Notes on a minibinder for a helix-turn-helix XRE-family like protein from Vibrio

Target, helix-turn-helix XRE-family like protein (Vibrio), possibly one domain of it: MFALYLKQLRTEKGLTQRGLCTVLNLADKDFASIDSVTVSRWERGSTEPHITKAIKVLRVLTQDLRPFLSMIPTREQDDVISKLSYEKFESAVAGIRSASYVHTEAFHNDLIVEKTIDLQQDKNALQNIKNFIQTSKSGYPGLINLDFENLYRNKKLLLKLYINPNRNEFVGHNLAMLFNAQELAIELTTPHKTLPFYKAKGYSNKDPLAICSLSRFAANQQAFDRIHSDFVNYVASHSNIHFYYHYLHNEILLDYMVEIGAEKVGFDTPDKHGKIKIGKETFRNCLLKINTENILSRPEIIRLLKKKPKAEP
Starting minibinder, 70 residues: SEEIARLEAEFQDLKQQVLALARKLLDLEDKGMESPEDVAEFNRLMIEFKATKKRRREVFERLQEARKRA

Predicted complex (target, then binder):
């Protein structure tokens, strides 16, 4: 799979194997010593890089990794993501934090769809998001004070709405921002350790980017699946996004993310009622950073690329 | 129509009630609910919260139906 796809991308770009080596040597310091013998062996299939290295190589040549990722076999099994989604909808606290949304408690046959926001028609949806952020207490400091309309118009805010069109109800949202990856990493080493919202930018394929998840809500399992499928599809089709940042309060999700390679890069103030334990202190929230190749290589995440909205005639 | 306006007003009122109850519940949780009085208040508020959410959903459904007829 990797061998054939690498050769296809190389030839589509009009590169010789030596030319590909040069492109790789210049693109990433970890590839500085790749030579034409290595590329030749990869394309013949006599050697195969680890999946995370394969993803890093391919994203130098293409913005869309989905053709490669969709070929990776996955299994239908219980996993941490399925377990987390199930527990999320049974928690009484989660029900309280979803207070800003009106939704049916039972979802059977309804298809959940993404809706592009209409800033004139969907002002209620923006208010729902603000109410969610204010009541959930899990959002970044200062997020509630942002001018979402202005940020969206200037292409600085990734804003996705999710609806059940059969019931004409909003059932979720996903807010994210893109940053220059190096600049964000430097900003987050300062003492204040807050997201520099004013430096958010639109997608480009120049310097590596980081995506920061700001707020995410799903009213039910179908919305959860759709939102996460769309998010993984977005990251997989925008290969210049090299890092993912997530500000979270769930200990189970924290442990999972650290296990797959996430780094703890920020914390709120200690709080004895927090559920996140770091050394002898407890916290309500932790900011995680992870390489997107670590996420996209996971079978449970690749399975989200393949999920379809549940529908019944 | 007067029915749509009445339902919209009731929906907005219930929406504010649900958010206020949610805020009170989360404030009690943040304090750790160490006293029996706090636990009792949380349980009482939770019953009211669930009932108010259900009423809000019912009014929302009536509002959607009224809008389809208009």
């Amino acid at each position: 799979m990797f061998a054939l796809y690498l050769k296809q991308l190389r030839t589509e770009k009009g590169l010789t194997q030596r030319g590909l080596c040069t492109v790789l040597n210049l693109a990433d310091k970890d590839f500085a010593s790749i030579d034409s013998v290595t590329v030749s062996r990869w394309e013949r299939g006599s050697t195969e890089p680890h999946i995370t290295k394969a993803i890093k190589v391919l994203r130098v040549l293409t913005q869309d990794l989905r053709p490669f990722l969709s070929m990776i076999p996955t299994r239908e099994q219980d996993d941490v993501i399925s377990k987390l989604s199930y527990e999320k909808f049974e928690s009484a606290v989660a029900g309280i934090r979803s207070a800003s949304y009106v939704h049916t408690e039972a979802f059977h046959n309804d298809l959940i769809v993404e809706k592009t926001i209409d800033l004139q028609q969907d002002k209620n949806a923006l208010q729902n998001i603000k109410n969610f952020i204010q009541t959930s207490k899990s959002g970044y400091p200062g997020l509630i004070n942002l001018d979402f309309e202005n940020l969206y118009r200037n292409k600085k805010l990734l804003l996705k709405l999710y609806i059940n069109p059969n019931r004409n109800e909003f059932v979720g949202h996903n807010l994210a921002m893109l940053f220059n990856a190096q600049e964000l990493a430097i900003e987050l080493t300062t003492p204040h350790k807050t997201l520099p919202f004013y430096k958010a930018k639109g997608y480009s394929n120049k310097d590596p980017l980081a995506i920061c998840s700001l707020s995410r809500f799903a009213a039910n399992q179908q919305a959860f699946d759709r939102i996460h499928s769309d998010f993984v599809n977005y990251v997989a089709s925008h290969s210049n996004i090299h890092f993912y940042y997530h500000y979270l309060h769930n200990e189970i999700l924290l442990d999972y993310m650290v296990e797959i390679g996430a780094e703890k890069v920020g914390f709120d103030t200690p709080d004895k009622h927090g559920k996140i334990k770091i050394g002898k202190e407890t916290f309500r929230n932790c900011l995680l950073k992870i390489n997107t190749e670590n996420i996209l290589s996971r079978p449970e995440i690749i399975r989200l690329l393949k999920k379809k909205p549940k529908a019944e005639p | 129509s007067e029915e749509i306006a009445r339902l919209e007003a009731e929906f907005q009122d219930l929406k504010q009630q649900v958010l206020a109850l949610a805020r009170k519940l989360l404030d009690l949780e943040d304090k750790g609910m160490e006293s029996p009085e706090d636990v009792a208040e949380f349980n009482r508020l939770m019953i009211e919260f669930k009932a108010t959410k259900k009423r809000r959903r019912e009014v929302f459904e009536r509002l959607q139906e009224a809008r389809k007829r208009a």

The structures and every effect on binding described here were computed by scoring interfaces with a structure prediction model; nothing was measured.

Step 1. The change is R57S, on helix 2 of the binder, and the template is the starting design. R57S likely makes the binder, relative to the template, neither tighter nor looser. R57 sits loosely near the target's V102, H103, T104 and E105. S57 is shorter and uncharged, and keeps only light contact with V102 and H103. Elsewhere, the binder's K53 picks up hydrogen bonds to the backbone of G95 and to S98. A plausible reading is that R57 has little to lose, since its contacts are weak from the outset. The template stays as it is.

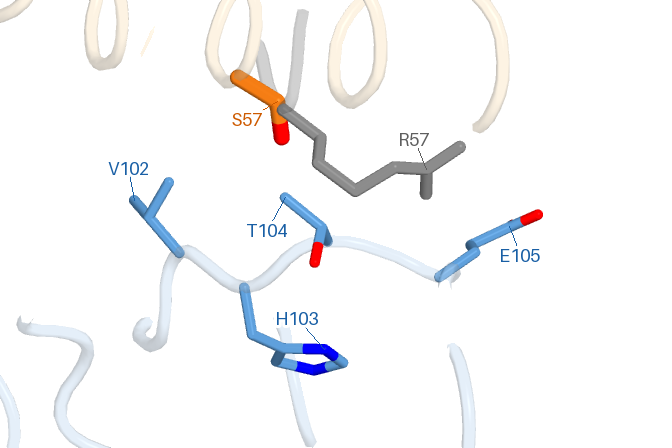
Close-up of R57S, with the old side chain in gray, the new one in orange and the target's V102, H103, T104 and E105 in blue. Only one of the repeated predictions is pictured each time, with dashes for its possible hydrogen bonds; the text counts only contacts that most of the models share.

Step 2. The change is R56M, the neighboring position on helix 2. Bottom line on R56M: predicted binding is unaffected. The side chain of R56 hydrogen-bonds to the backbone of the target's A99 and Y101 and rests against V102. M56 cannot make those hydrogen bonds, but it keeps the contact with V102. K53 again gains hydrogen bonds to the backbone of G95 and to S98. The retained hydrophobic contact, perhaps with help from K53, may offset what the arginine gave. R56 stays in the template.

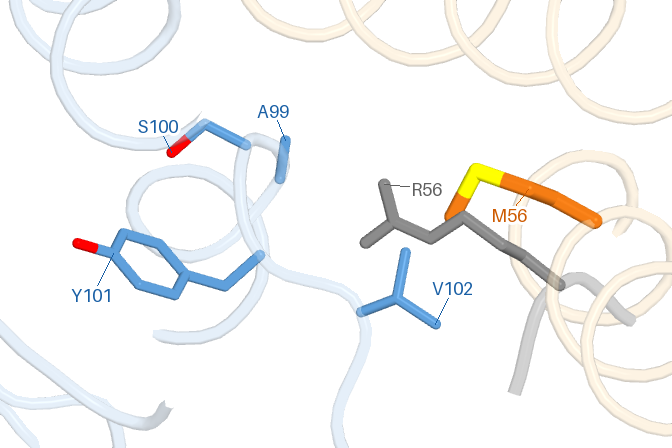
Close-up of R56M, with the target's A99, S100, Y101 and V102.

Step 3. The change is L26F, on helix 1. L26F, predicted call: no difference. L26 lies against the target's I96, R97 and T135, and F26 touches the same three residues. K53 gains a hydrogen bond to the backbone of G95. Both side chains are hydrophobic, so the swap probably preserves the character of the contact, and the ring's extra size brings no visible benefit. L26 stays.

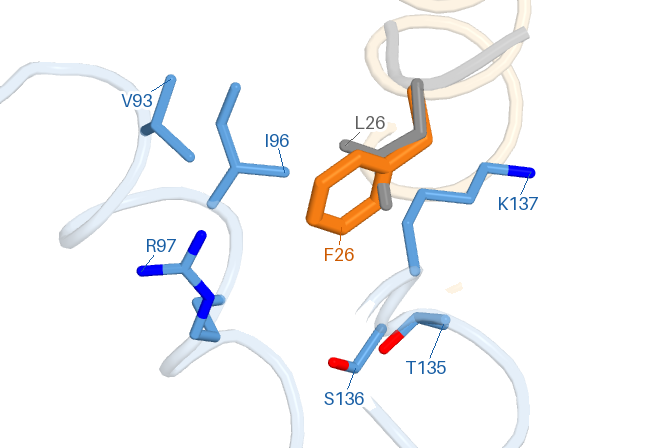
Close-up of L26F, with the target's V93, I96, R97, T135, S136 and K137.

Step 4. Two changes come together, L26Y + M46D, one on each helix. The predicted binding call for L26Y + M46D against the target is a loss. Y26 still reaches I96, but it trades R97 and T135 for S136. On helix 2, M46 rests on I96, while D46 has no lasting contact with the target. R57 gains a contact with T104 and a salt bridge with E169, and K53 bonds to the backbone of G95, yet these do not rescue the design. A likely reason is that a charged aspartate is a poor replacement for a hydrophobic side chain beside I96, but the pair is tested only together, so the blame cannot be divided. Neither change is kept.

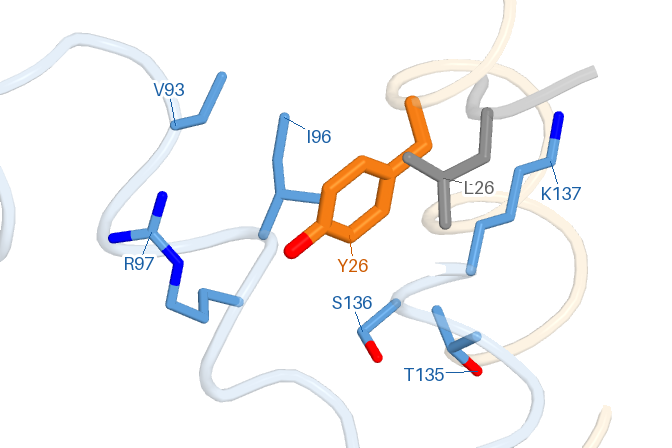
Close-up of L26Y, with the target's V93, I96, R97, T135, S136 and K137.

Step 5. The change is K31S, at the end of helix 1. Should K31S be adopted, the target is predicted to be held more tightly. K31 has only a glancing contact with the target's H273. With S31 in place, the binder's own backbone at this position forms a hydrogen bond to H273; the serine side chain is not the part making it. The change also removes a positive charge close to H273 and its sequence neighbor K272, which may be what helps. K31S is carried forward into the template.

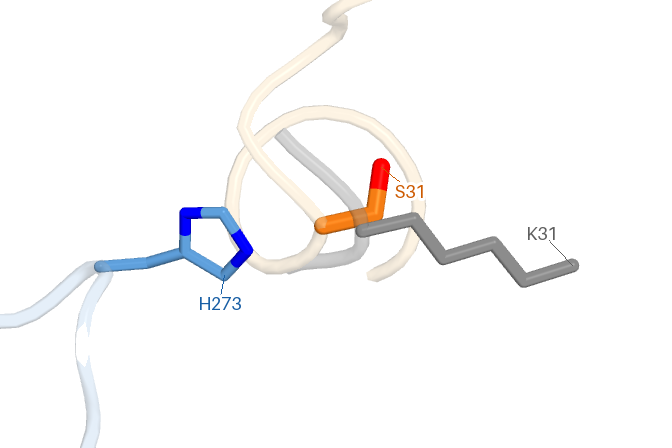
Close-up of K31S, with the target's H273.

Step 6. The change is E29D, on helix 1. Next to the template, the E29D variant is predicted to bind the target equally well. E29 lies against the target's V93. D29 carries the same charge on a side chain one carbon shorter, and it loses that contact. The contact with V93 therefore seems to contribute little. E29 stays.

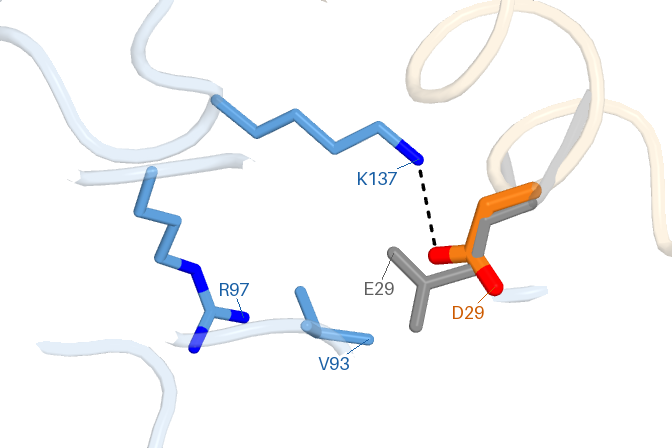
Close-up of E29D, with the target's V93, R97 and K137.

Step 7. The change is K15N, on helix 1. K15N likely makes the binder neither tighter nor looser than the template. K15 hydrogen-bonds to the target's N128. The shorter, uncharged N15 gives up that bond and only grazes N131. A single polar bond of this kind may be worth little here, perhaps because water can satisfy the same groups when it is absent. K15 stays in the template.

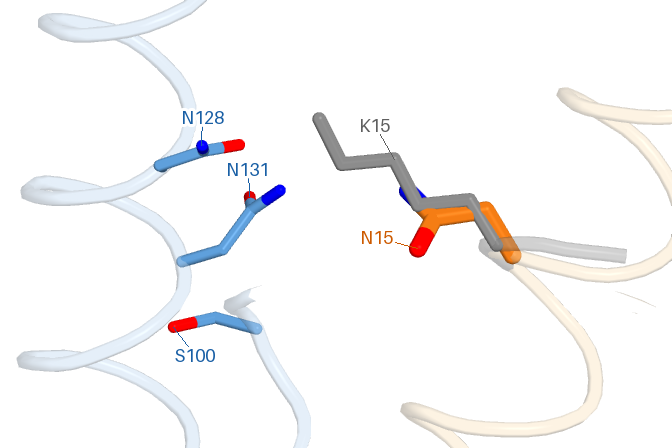
Close-up of K15N, with the target's S100, N128 and N131.

Step 8. The change is M46W, on helix 2. Bottom line on M46W: predicted binding is unaffected. M46 sits against I96, and the much larger W46 covers both I96 and A92. Both side chains are largely hydrophobic, which suits this contact, but the contacts do not show why the added coverage earns nothing. M46 stays.

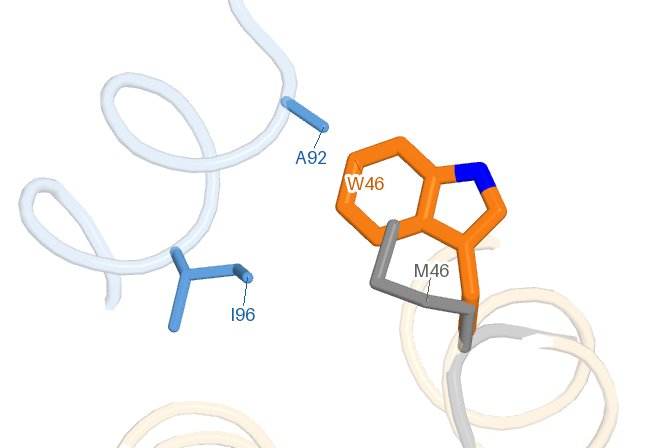
Close-up of M46W, with the target's A92 and I96.

Step 9. The change is R23Y, on helix 1. R23Y, predicted call: no difference. R23 only brushes the target's Q134 and T135. Y23 settles against both and adds a hydrogen bond to Q134. On paper this is a richer set of contacts, and nothing in them explains the lack of a gain. R23 stays.

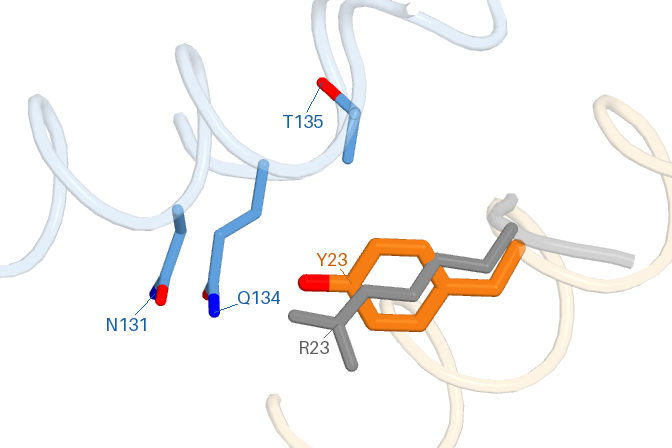
Close-up of R23Y, with the target's N131, Q134 and T135.

Step 10. The change is S31L, at the position altered in step 5. The predicted binding call for S31L against the target is no change. With S31, the binder's backbone hydrogen-bonds to H273; with L31, that bond is gone and the leucine side chain lies against H273 instead. Since serine and leucine come out level, the backbone bond does not look essential. What the two share is the absence of lysine's positive charge, which fits the result of step 5 as well. S31 stays.

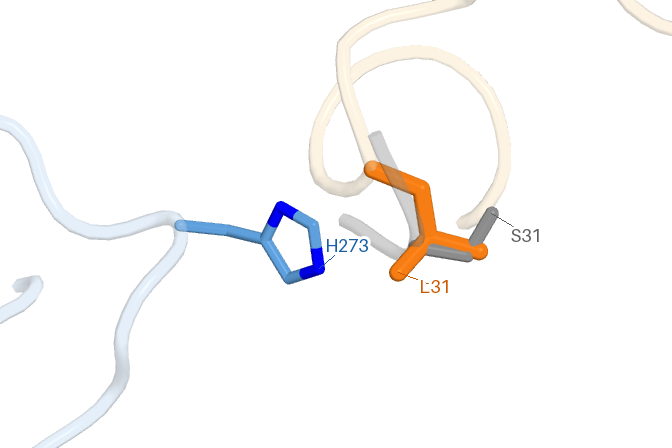
Close-up of S31L, with the target's H273.

Step 11. The change is A22I, in the middle of helix 1. Should A22I be adopted, the target is predicted to be held more tightly. A22 is small and makes only slight contact with the target's I96, A99 and T135. I22 presses firmly against all three and also reaches S100. The surroundings shift too: F11 moves from V102 to H103, K15 now meets H103, and R56 gains a hydrogen bond to the backbone of V102, while V18 and L19 lose their contacts with A99. The likeliest reason for the gain is the larger hydrophobic surface at position 22. A22I is carried forward, alongside K31S.

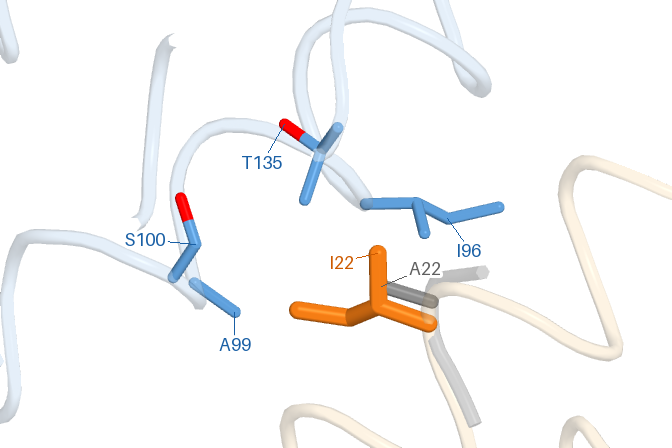
Close-up of A22I, with the target's I96, A99, S100 and T135.

Step 12. Two changes come together, K15N + R57A, on helix 1 and helix 2. Next to the template, the K15N + R57A variant is predicted to bind the target better. In the current template K15 lies against H103, and R57 against H103 and T104. N15 and A57 keep only faint contact with those residues, and R56 loses a hydrogen bond to H103. The contacts thin out, so they do not explain the improvement. One possibility is that removing two positive charges from around H103 helps. K15N alone made no difference in step 7, nor did R57S in step 1, but both were tried on earlier templates, so the gain belongs to the pair. Both changes are carried forward.

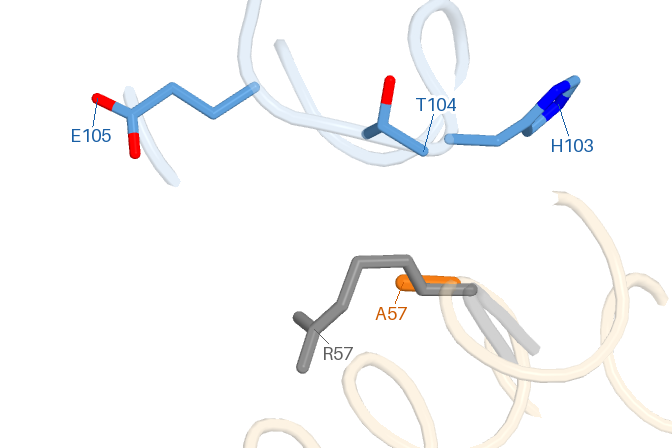
Close-up of R57A, with the target's H103, T104 and E105.

Step 13. Two changes come together, D27E + R56N, on helix 1 and helix 2. D27E + R56N likely makes the binder far looser than the template. D27 forms a salt bridge with the target's K137. E27 has the same charge but is one carbon longer, and it makes no lasting contact. R56 hydrogen-bonds to the backbone of A99 and V102 and lies against H103; N56 keeps only a hydrogen bond to H103. Q64 also loses its bond to the backbone of N168, while K53 gains a contact with A99. Losing the salt bridge and the arginine's bonds at once may account for the size of the drop. R56M cost nothing in step 2, which casts some suspicion on D27E, but that was on an earlier template and no variant here separates the two. Neither change is kept.

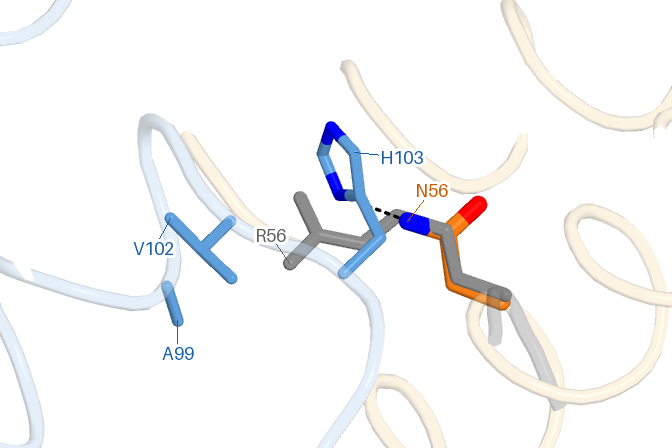
Close-up of R56N, with the target's A99, V102 and H103.

Step 14. The change is R67K, near the end of helix 2. Bottom line on R67K: predicted binding is unaffected. Neither R67 nor K67 makes lasting contact with the target, and both are positively charged, so there is little for the swap to alter. R67 stays.

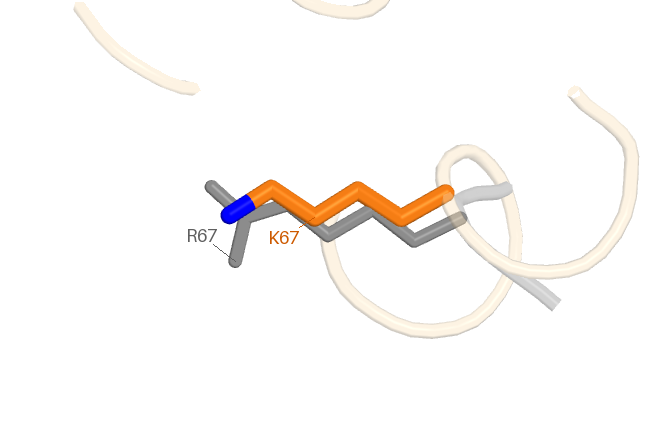
Close-up of R67K, where no target residue is close enough to be drawn.

Step 15. The change is E29D, tried again now that the template carries A22I, K15N and R57A as well as K31S. E29D, predicted call: no difference. E29 rests on V93, and the shorter D29 only skims it. As in step 6, weakening this contact appears to cost nothing. E29 stays.

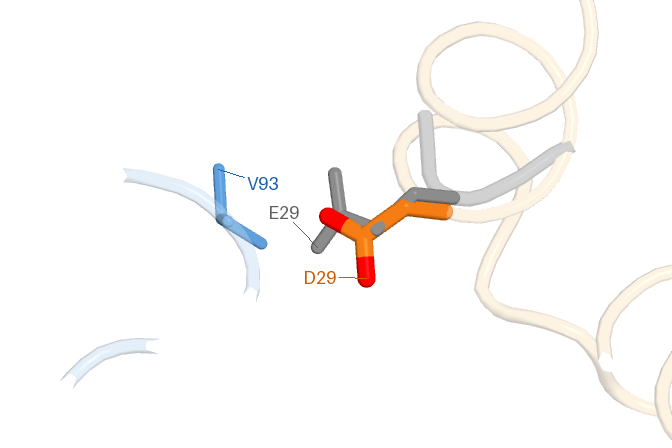
Close-up of E29D on the later template, with the target's V93.

Step 16. The change is E29T, at the same position. The predicted binding call for E29T against the target is no change. T29 is uncharged and smaller than E29, yet it still sits against V93. With glutamate, aspartate and threonine all level, neither the negative charge nor the length of the side chain seems to matter here. E29 stays.

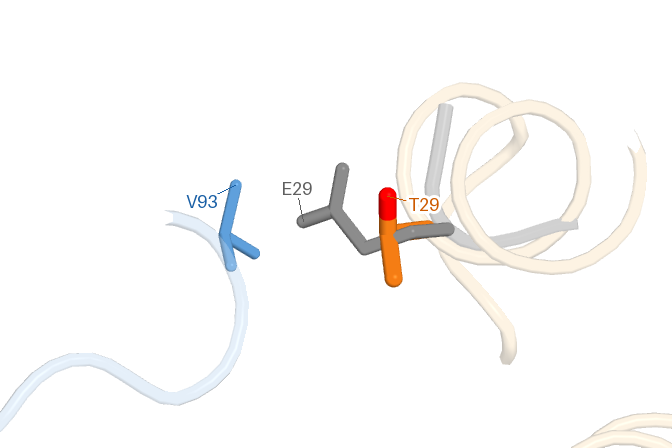
Close-up of E29T, with the target's V93.

Step 17. The change is F60I, on helix 2. Should F60I be adopted, the target is predicted to be held equally tightly. F60 lies against H103 and T104. I60 has no aromatic ring and touches them only lightly, and Q64 loses its hydrogen bond to the backbone of N168. Contacts at this edge of the interface seem to be expendable, at least one change at a time. F60 stays.

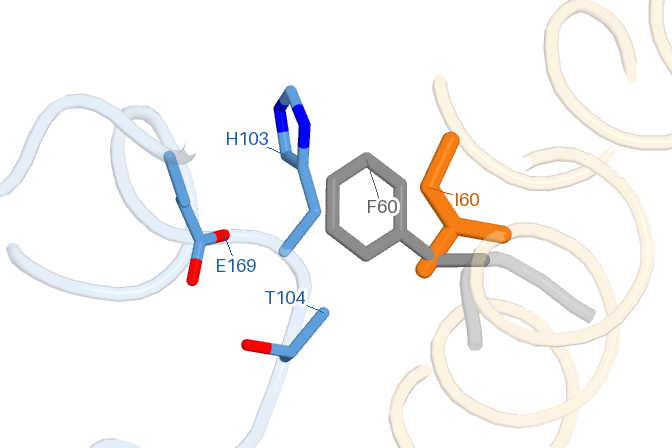
Close-up of F60I, with the target's H103, T104 and E169.

The best design is the template as it stands after step 12, carrying K31S, A22I, K15N and R57A. It is predicted to bind far better than the starting design.

Final design: SEEIARLEAEFQDLNQQVLALIRKLLDLEDSGMESPEDVAEFNRLMIEFKATKKRRAEVFERLQEARKRA

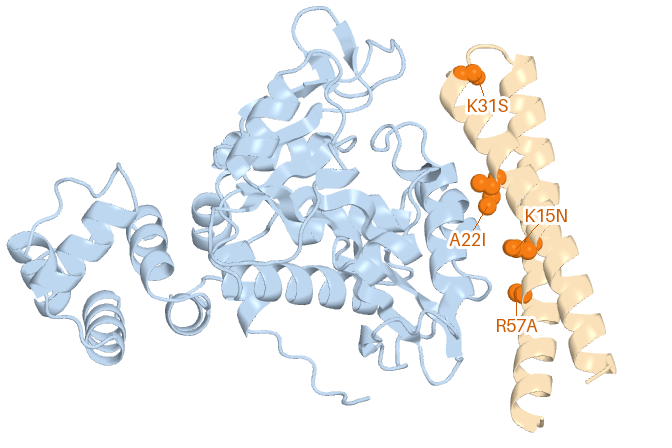
The whole final complex, with the target in pale blue, the binder in pale orange and the side chains that differ from the start as orange spheres.

What the predictions favor is a hydrophobic core facing the target's I96, A99 and T135. In the final design I22, L25, L26, M46 and F49 share that surface. Position 22 has the clearest lesson: isoleucine is favored over alanine. Position 26 accepts leucine or phenylalanine, and position 46 accepts methionine or tryptophan. Tyrosine at 26 together with aspartate at 46 is disfavored, though which of them does the harm is open.

Around this core sit charged and polar contacts. D27 and D30 pair with K137, and D30 also with R284, while E34 pairs with K272 and E61 with R167. Only D27 among these was changed, and the predictions favor keeping it as aspartate and keeping R56 beside the backbone of A99 and V102, because altering both was heavily penalized. That is a caution about the pair, since methionine at 56 was tolerated in the starting design.

At position 31 the predictions favor serine or leucine over lysine, so a positive charge near H273 is best avoided. Near H103, asparagine at 15 with alanine at 57 is favored over lysine with arginine, as a pair. Positions 23, 29, 60 and 67 tolerated every single change tried, which makes them reasonable places to adjust other properties. More contacts did not reliably mean a better prediction: R23Y and M46W both added some and gained nothing.